The target was a CDI immunity protein domain-containing protein from Pasteurella, possibly a single domain of it.

Target sequence: MKYLYELKNNFENKKAFDLYYALKEILKEKRMSFNEIIFEFSQGLSVISGAYTILLDEDWDTPSDYGTVEIYIGETSTILDIETYVLLVESVCENYLNYHPEDKERIDKYIDKINERYAEFFDK

Starting nanobody, numbered sequentially along the chain: EVQLVESGGGTVQPGGSLRLSCEVSGTIRRIFFMGWDRQAPGKQRELVATINTFGTTNYADSVKGRFAISRDKDKNTVYLEMNNLKPEDTAVYYCDVYVLLRGRRLPDHSWGQGTQVTVSS

The two are predicted to dock like this:
């Protein structure tokens, strides 16, 4: 998981500690691969393992009310703006592809879907 | 709410086979993982096997090559095929799911009542 560990400072600089930590712990449990996690993100679906939840819009009762990414560690939550979430996920995907270039077509398609899905949250 | 109904436990001789099943029902919006834990008397609960929505499986080292997890997504049912059973496999086996219920914001971990597996000569 060097592709994630190398970006720890990027997450910290964006005040996205809990996203970094949740991704790290979910990947360490090996219940989901990186590709599977990014596929779920591209569908707006939450990713969970153990006490960690990255809660996304399709898993809300009313997805149209979705306005932020919520990261749960147990009962404790933090809130991350969607723009920062998207940019950090793109950064991890880019670094992942440096180590796993065989996944490029798949990951690029997922990134395109992520950007399309959350386009309305970016400033103009 | 969620209900888990386990079946298939029993007593077998070493080298024998059993097939556990767990049917998951309730007000389910999404199932994230299905799997099996076990707990032997006087020991800590341990993860045996999991399967995700992609069909990706994960096994404890002690059961690799002997146990096989599978699911029937049409019935929300998970199975554990246990082959070449050993006395150290004796435990209560628990169905273990992560599920998001309708009307809930967070998924939650749920376990069944357990089914006894005994391997003795």
């Amino acid at each position: 998981m060097k592709y994630l560990y190398e970006l720890k400072n990027n997450f910290e600089n964006k005040k996205a500690f809990d996203l970094y930590y949740a991704l790290k712990e979910i990947l360490k449990e090996k219940r989901m691969s990186f590709n599977e996690i990014i596929f779920e993100f591209s569908q707006g679906l939450s990713v969970i393992s153990g006490a960690y939840t990255i809660l996304l819009d399709e898993d809300w009762d009313t997805p149209s009310d979705y306005g932020t990414v919520e990261i749960y560690i147990g009962e404790t939550s933090t809130i991350l703006d969607i723009e920062t979430y998207v940019l950090l996920v793109e950064s991890v995907c880019e670094n992942y592809l440096n180590y796993h270039p065989e996944d490029k077509e798949r990951i690029d398609k997922y990134i395109d879907k992520i950007n399309e899905r959350y386009a309305e949250f970016f400033d103009k | 709410e969620v209900q888990l109904v386990e079946s298939g436990g029993g007593t077998v001789q070493p080298g024998g086979s059993l097939r556990l099943s767990c049917e998951v029902s309730g007000t389910i919006r999404r199932i994230f993982f299905m799997g099996w834990d076990r707990q032997a008397p006087g020991k800590q609960r341990e993860l045996v096997a999991t399967i995700n929505t992609f069909g990706t499986t994960n096994y404890a080292d002690s059961v690799k090559g002997r146990f096989a997890i599978s699911r029937d997504k049409d019935k929300n049912t998970v199975y554990l095929e246990m082959n070449n059973l050993k006395p150290e496999d004796t435990a209560v086996y628990y169905c273990d799911v992560y599920v998001l219920l309708r009307g809930r914001r967070l998924p939650d971990h749920s376990w069944g009542q357990g089914t006894q597996v005994t391997v003795s000569s």

All structures and binding effects described here were predicted by computation, and none was measured.

Our model suggested that N52D/Y98S, made in the starting nanobody, severely hindered recognition of the target, and the mutant was set aside. No reliable complex emerged. Binder N52 in CDR2 had hydrogen-bonded to target E36 and the backbone of R31, while Y98 in CDR3 had rested against target I48 and G50 and bonded to the G50 backbone. Aspartate would put a negative charge beside E36, and serine offers little packing surface, so either replacement could have been responsible.

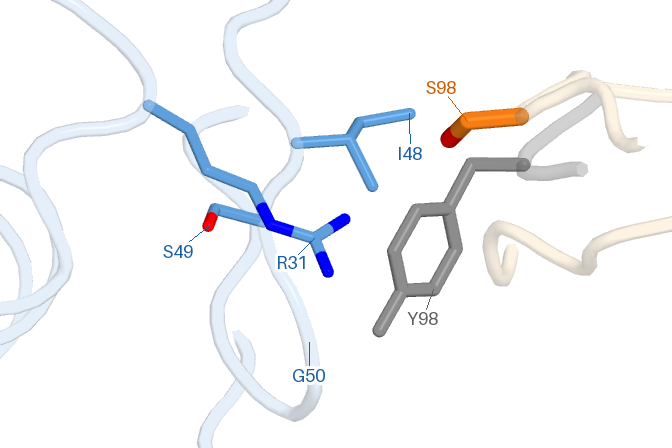
Y98S is shown near target R31, I48 and G50, with the old side chain in gray, the new one in orange and target residues in blue. Here and below, any dashes link polar atoms that lie close in one sampled model; the text follows the consensus of the predictions, so the two can differ.

Owing to T56S/Y98T, the predicted complex strengthened greatly, and this mutant became the best design so far. In CDR2, S56 kept the hydrogen bond that threonine had made to target E36. T98 gave up the contacts with target G50 but still touched I48, and binder T50 came to lie against target R31. A compact, branched side chain at 98 may have let the nanobody settle better, although the gain could not be assigned to either replacement alone.

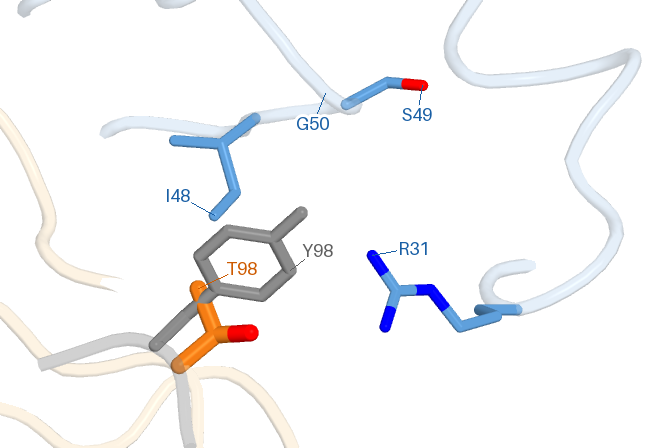
Y98T is shown with target R31, I48, S49 and G50.

It seemed that F33W/R105Y, placed in the best design so far, was highly unfavorable to predicted binding. The model could not position this mutant with confidence. F33 in CDR1 had packed against target R31, M32 and I48, where tryptophan may have been too bulky. R105 in CDR3 had formed a salt bridge with target E70 and a hydrogen bond with Y72, and tyrosine could not supply its positive charge.

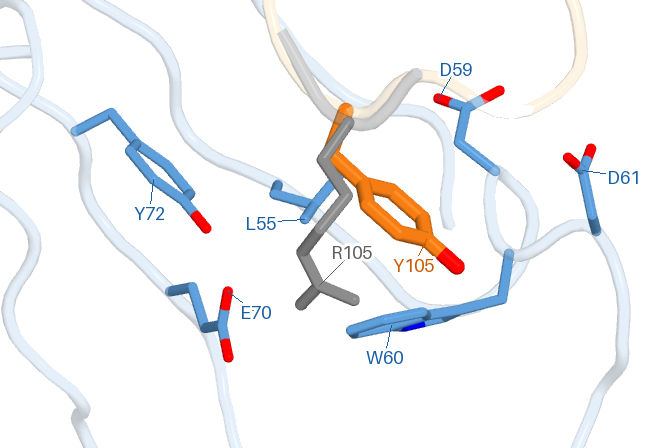
R105Y is shown among target W60, E70, Y72 and their neighbors.

L100F/L106V, both in CDR3, made predicted binding essentially no different, and the pair was not kept. Leucine 100 had touched target D59, and phenylalanine also reached S46 and L55. V106 lay against target Y72 as leucine had. Binder R105 gained contact with target W60, and binder H109 bonded to the backbone of target G50. Both positions appeared to accept another hydrophobic residue, but the added contacts brought no net benefit.

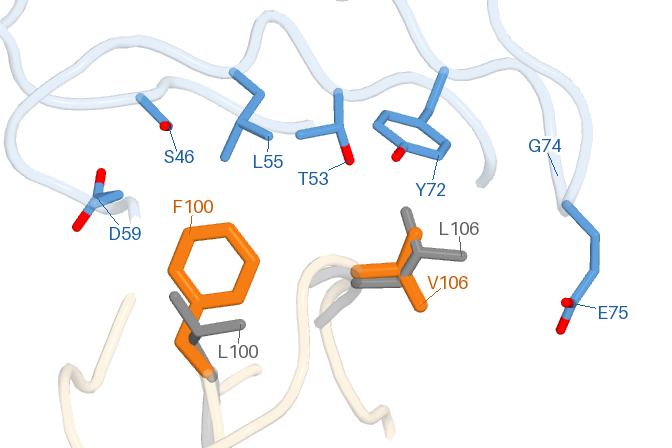
L100F/L106V is shown with target S46, L55, D59 and Y72.

The model suggested that R30L alone strongly hindered recognition, leaving no credible binding arrangement. This CDR1 arginine had formed salt bridges with target E40 and D59, packed against L45 and D59, and hydrogen-bonded to the S46 backbone. Leucine preserved some hydrocarbon surface but neither the charge nor the side-chain hydrogen bonding. Because nothing else changed, this was direct evidence that the modelled interface depended on R30.

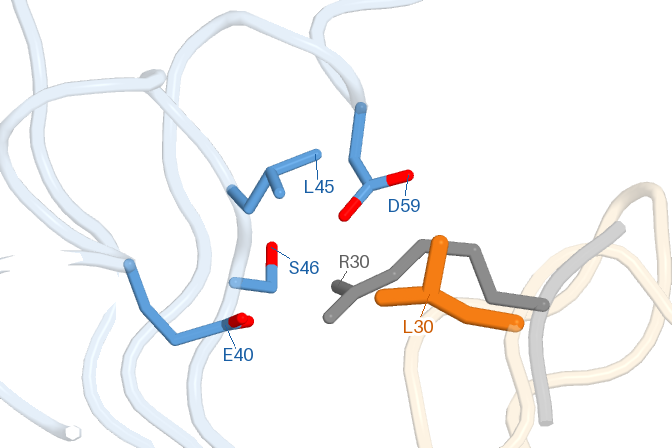
R30L is shown with target E40, L45, S46 and D59.

With F32M/L106N, the modelled complex weakened sharply and could no longer be placed reliably. Binder F32 in CDR1 had leaned on target I48, and L106 on target Y72. Methionine exchanged a rigid ring for a flexible chain, while asparagine brought a polar amide to an aromatic surface. Either could have loosened the packing.

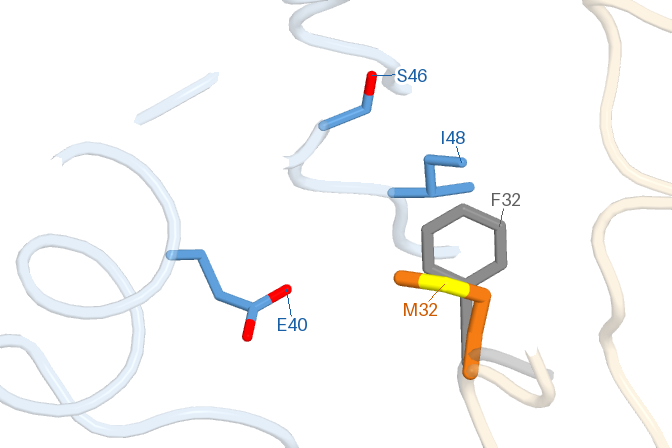
F32M is shown with target E40, S46 and I48.

F54I/L100P appeared very unfavorable to computed binding, again without a dependable structure. F54 in CDR2 had lain against E36, F39 and E40 on a target helix, a surface that isoleucine would probably cover less well than a flat ring. Binder L100 had touched target D59, and proline there may also have distorted the CDR3 backbone.

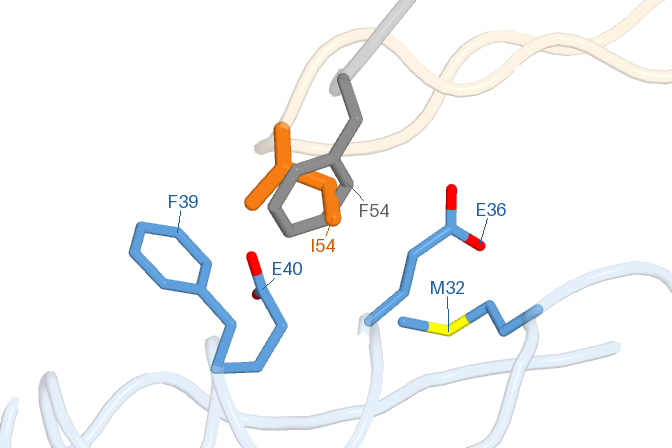
F54I is shown with target M32, E36, F39 and E40.

F32Y/L106F made predicted binding much weaker, although a complex still formed in the model. Y32 kept the contact with target I48, and F106 the contact with target Y72. However, binder R30 lost its hydrogen bond to the backbone of target S46, and binder R29 shifted its bond from the backbone of target D59 to that of E58. The added hydroxyl at 32 may have disturbed CDR1, but the larger residue at 106 could not be ruled out.

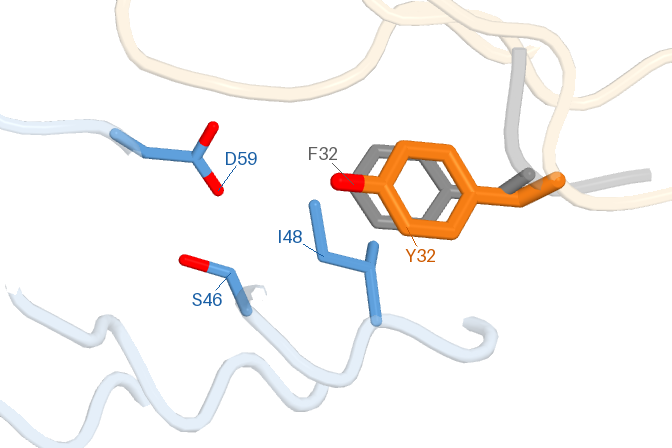
F32Y is shown with target S46, I48 and D59.

Our model indicated that F32Y/F33Q greatly impaired recognition, and it found no convincing way to dock the mutant. Both binder phenylalanines had touched target I48, with F33 also covering R31 and M32. Making both positions more polar probably suited this largely hydrophobic contact poorly. Y32 had now appeared in two poor mutants, though never on its own.

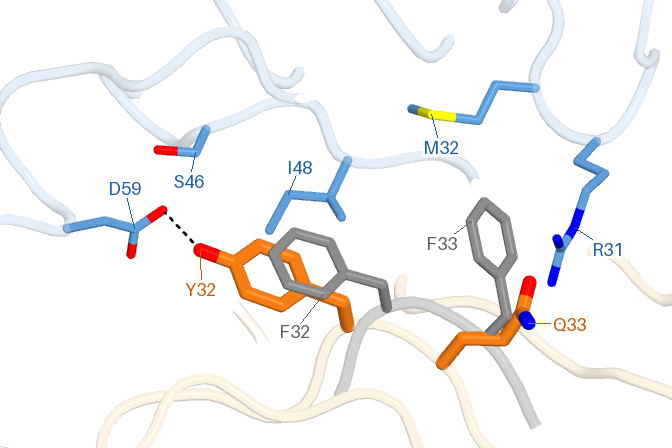
F32Y/F33Q is shown with target R31, M32, S46, I48 and D59.

As a result of F33L/L106I, the predicted complex weakened drastically and had no well-defined geometry. Both replacements preserved hydrophobic character, at binder positions that had faced target R31, M32 and I48 (33) and target Y72 (106). Since valine had been tolerated at 106 alongside L100F, losing the F33 ring was the likelier cause, which would mean that shape mattered there as well as hydrophobicity.

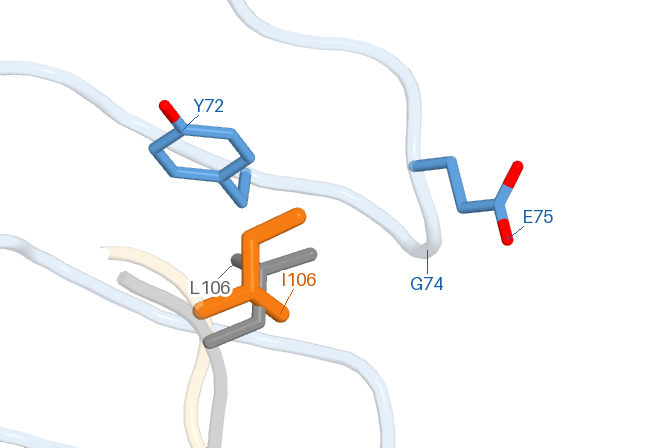
L106I is shown with target Y72, G74 and E75.

In the best design so far, N58E/L106R seemed unfavorable to predicted binding. Binder N58 in CDR2 had only grazed target E29 and K30, and glutamate grazed K30 alone. R106 kept the contact with target Y72, reached E75 and hydrogen-bonded to the G74 backbone. Binder R29 and R105 also gained contacts, with the target's E58 backbone and W60 respectively. These additions did not explain the decline, though a new negative charge near target E29 may have contributed.

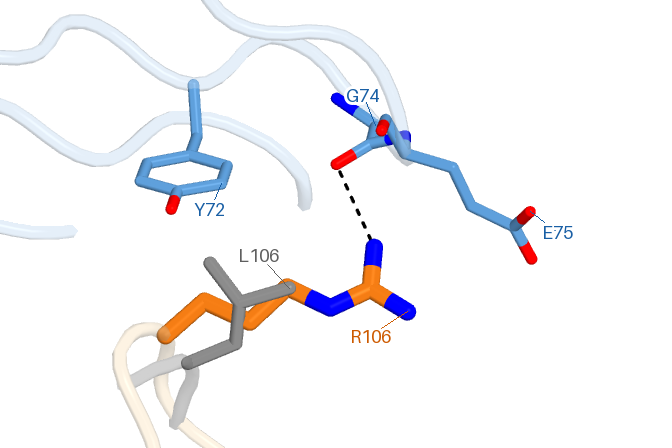
L106R is shown with target Y72, G74 and E75.

F33A/R105P made computed binding far weaker, with no trustworthy complex to inspect. Alanine removed the ring that had covered target R31, M32 and I48. Proline removed the side chain that had bonded to target E70 and Y72, and it would also constrain CDR3. The two losses could not be separated.

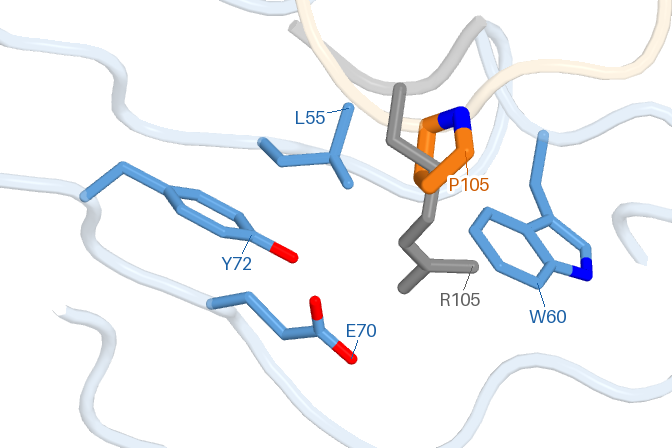
R105P is shown with target L55, W60, E70 and Y72.

The model suggested that R29K/N58Q enhanced recognition, and both replacements joined S56 and T98 in the best design so far. In CDR1, K29 kept arginine's salt bridge with target D61 and its hydrogen bond to the D59 backbone, while adding packing against D59 and a bond to the W60 backbone. Q58, longer than asparagine, lay against target K30 and R31 and bonded to the K30 backbone. Binder R105 also gained contact with target W60. Both new side chains engaged the target more fully, so either could have supplied the gain.

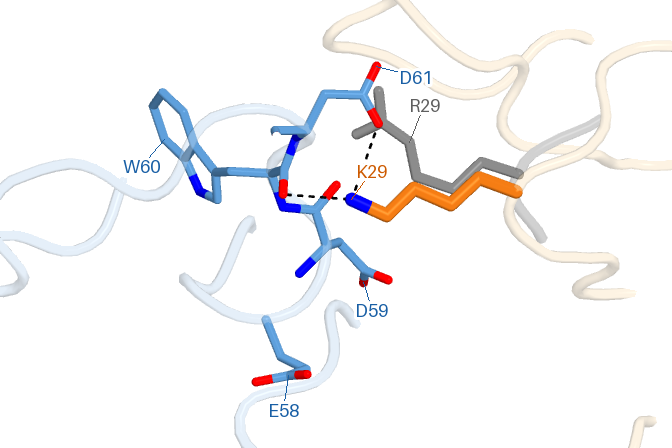
R29K is shown with target E58, D59, W60 and D61.

Owing to R30Y/R105F, the computed complex weakened severely, and its arrangement became uncertain. Binder R30 had paired with target E40 and D59, while R105 had paired with target E70 and rested on W60. Aromatic rings might retain some packing but could not form salt bridges. As with R30L, removing positive charge from beside these acidic residues probably carried a heavy cost.

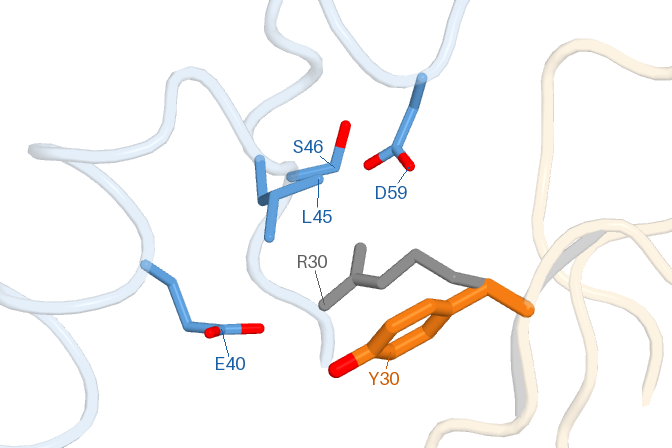
R30Y, laid onto the earlier design's pose, is shown with target E40, L45, S46 and D59.

It seemed that L100N/P107R was deeply unfavorable to predicted binding, as the mutant found no reliable position on the target. Binder L100 had packed against target D59, and P107 against target I48. Both replacements put polar groups where nonpolar side chains had been, and losing the proline may also have relaxed the shape of CDR3.

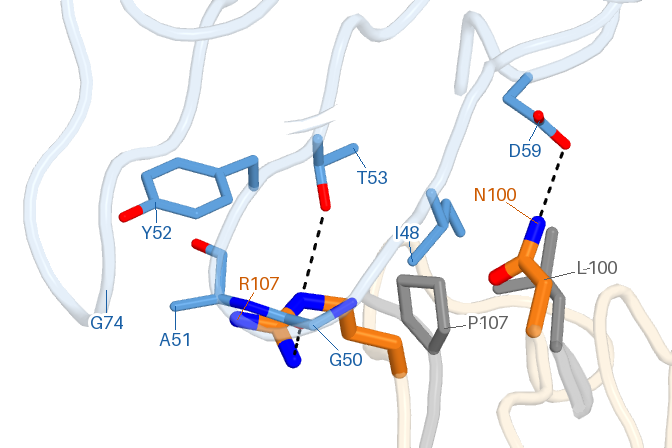
L100N/P107R is shown with target I48, G50, T53, D59 and nearby residues.

R102N left predicted binding about the same and was not carried forward. At this CDR3 position, arginine and asparagine alike only brushed target D61. Binder Q58 lost its packing against target R31, and R105 against target W60, without evident cost. Unlike R30, this peripheral arginine appeared dispensable.

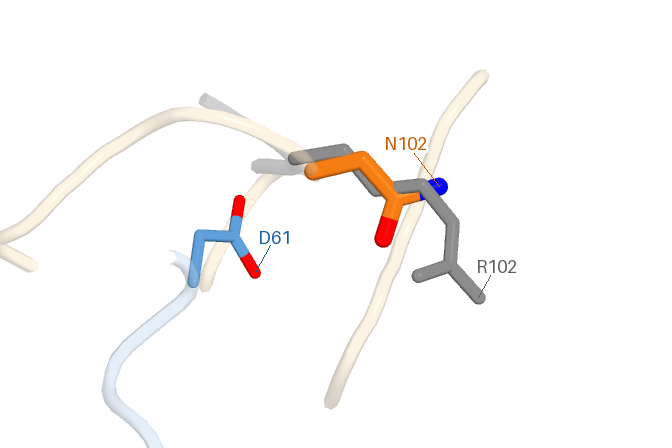
R102N is shown beside target D61.

Our model suggested that Q58L enhanced recognition, and the mutant became the best design so far. Leucine kept the packing against target K30 but lost glutamine's hydrogen bond to that residue's backbone and its contact with R31. The contacts alone did not explain the gain. Leucine may have matched the hydrocarbon part of the lysine better, with no polar group to strip of water.

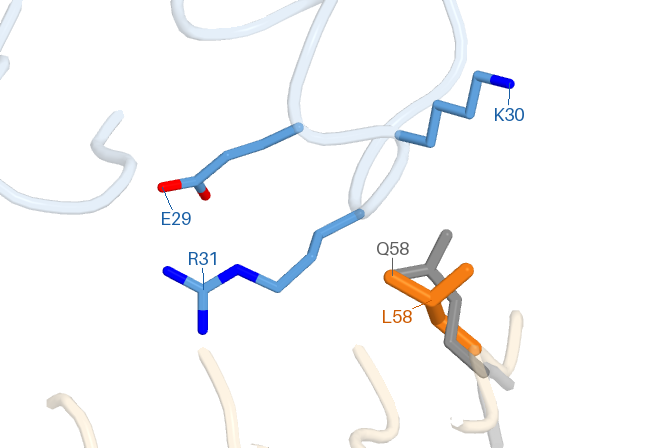
Q58L is shown with target E29, K30 and R31.

The best design overall carried R29K/T56S/N58L/Y98T relative to the start. It had a confidently modelled interface and was predicted to bind far better than the starting nanobody.

Final sequence: EVQLVESGGGTVQPGGSLRLSCEVSGTIKRIFFMGWDRQAPGKQRELVATINTFGSTLYADSVKGRFAISRDKDKNTVYLEMNNLKPEDTAVYYCDVTVLLRGRRLPDHSWGQGTQVTVSS

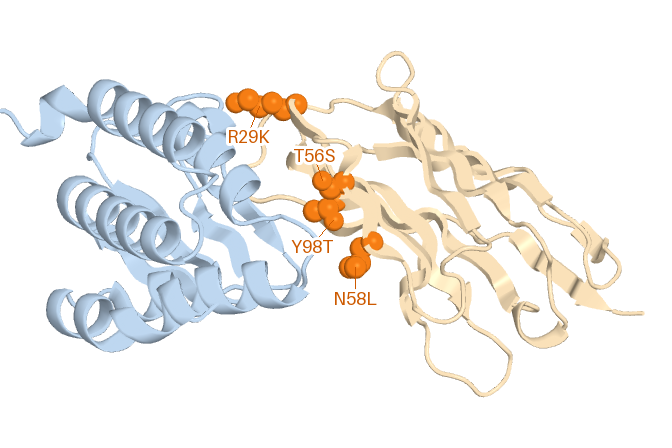
The final complex is shown with the target in pale blue, the binder in pale orange and the side chains that differ from the start as orange spheres.

The predictions favored a binder that met this target's acidic residues with well-placed positive charges. The clearest requirement was arginine at binder position 30, against target E40 and D59. Lysine at 29 suited target D61 and the neighboring backbone, and R105 against target E70 seemed worth preserving, although it was only ever replaced together with another residue.

For packing, the predictions favored keeping binder F32 on target I48, F33 on target R31 and M32, and F54 on the target helix bearing F39, again on the evidence of paired replacements. Nonpolar residues suited binder positions 100, 106 and 107, facing target D59, Y72 and I48 respectively. Neutral hydrogen-bonding residues at binder 52 and 56 complemented target E36, leucine at 58 was preferred against target K30, and compact threonine at 98 accompanied the largest gain.

The predictions argued against removing the salt-bridging charges, altering the phenylalanines, adding acidic residues near target E29 or E36, and introducing proline at binder 100 or 105. They also gave little reason to pursue extra contacts for their own sake, since some mutants gained contacts without improving, while Q58L improved despite losing a hydrogen bond.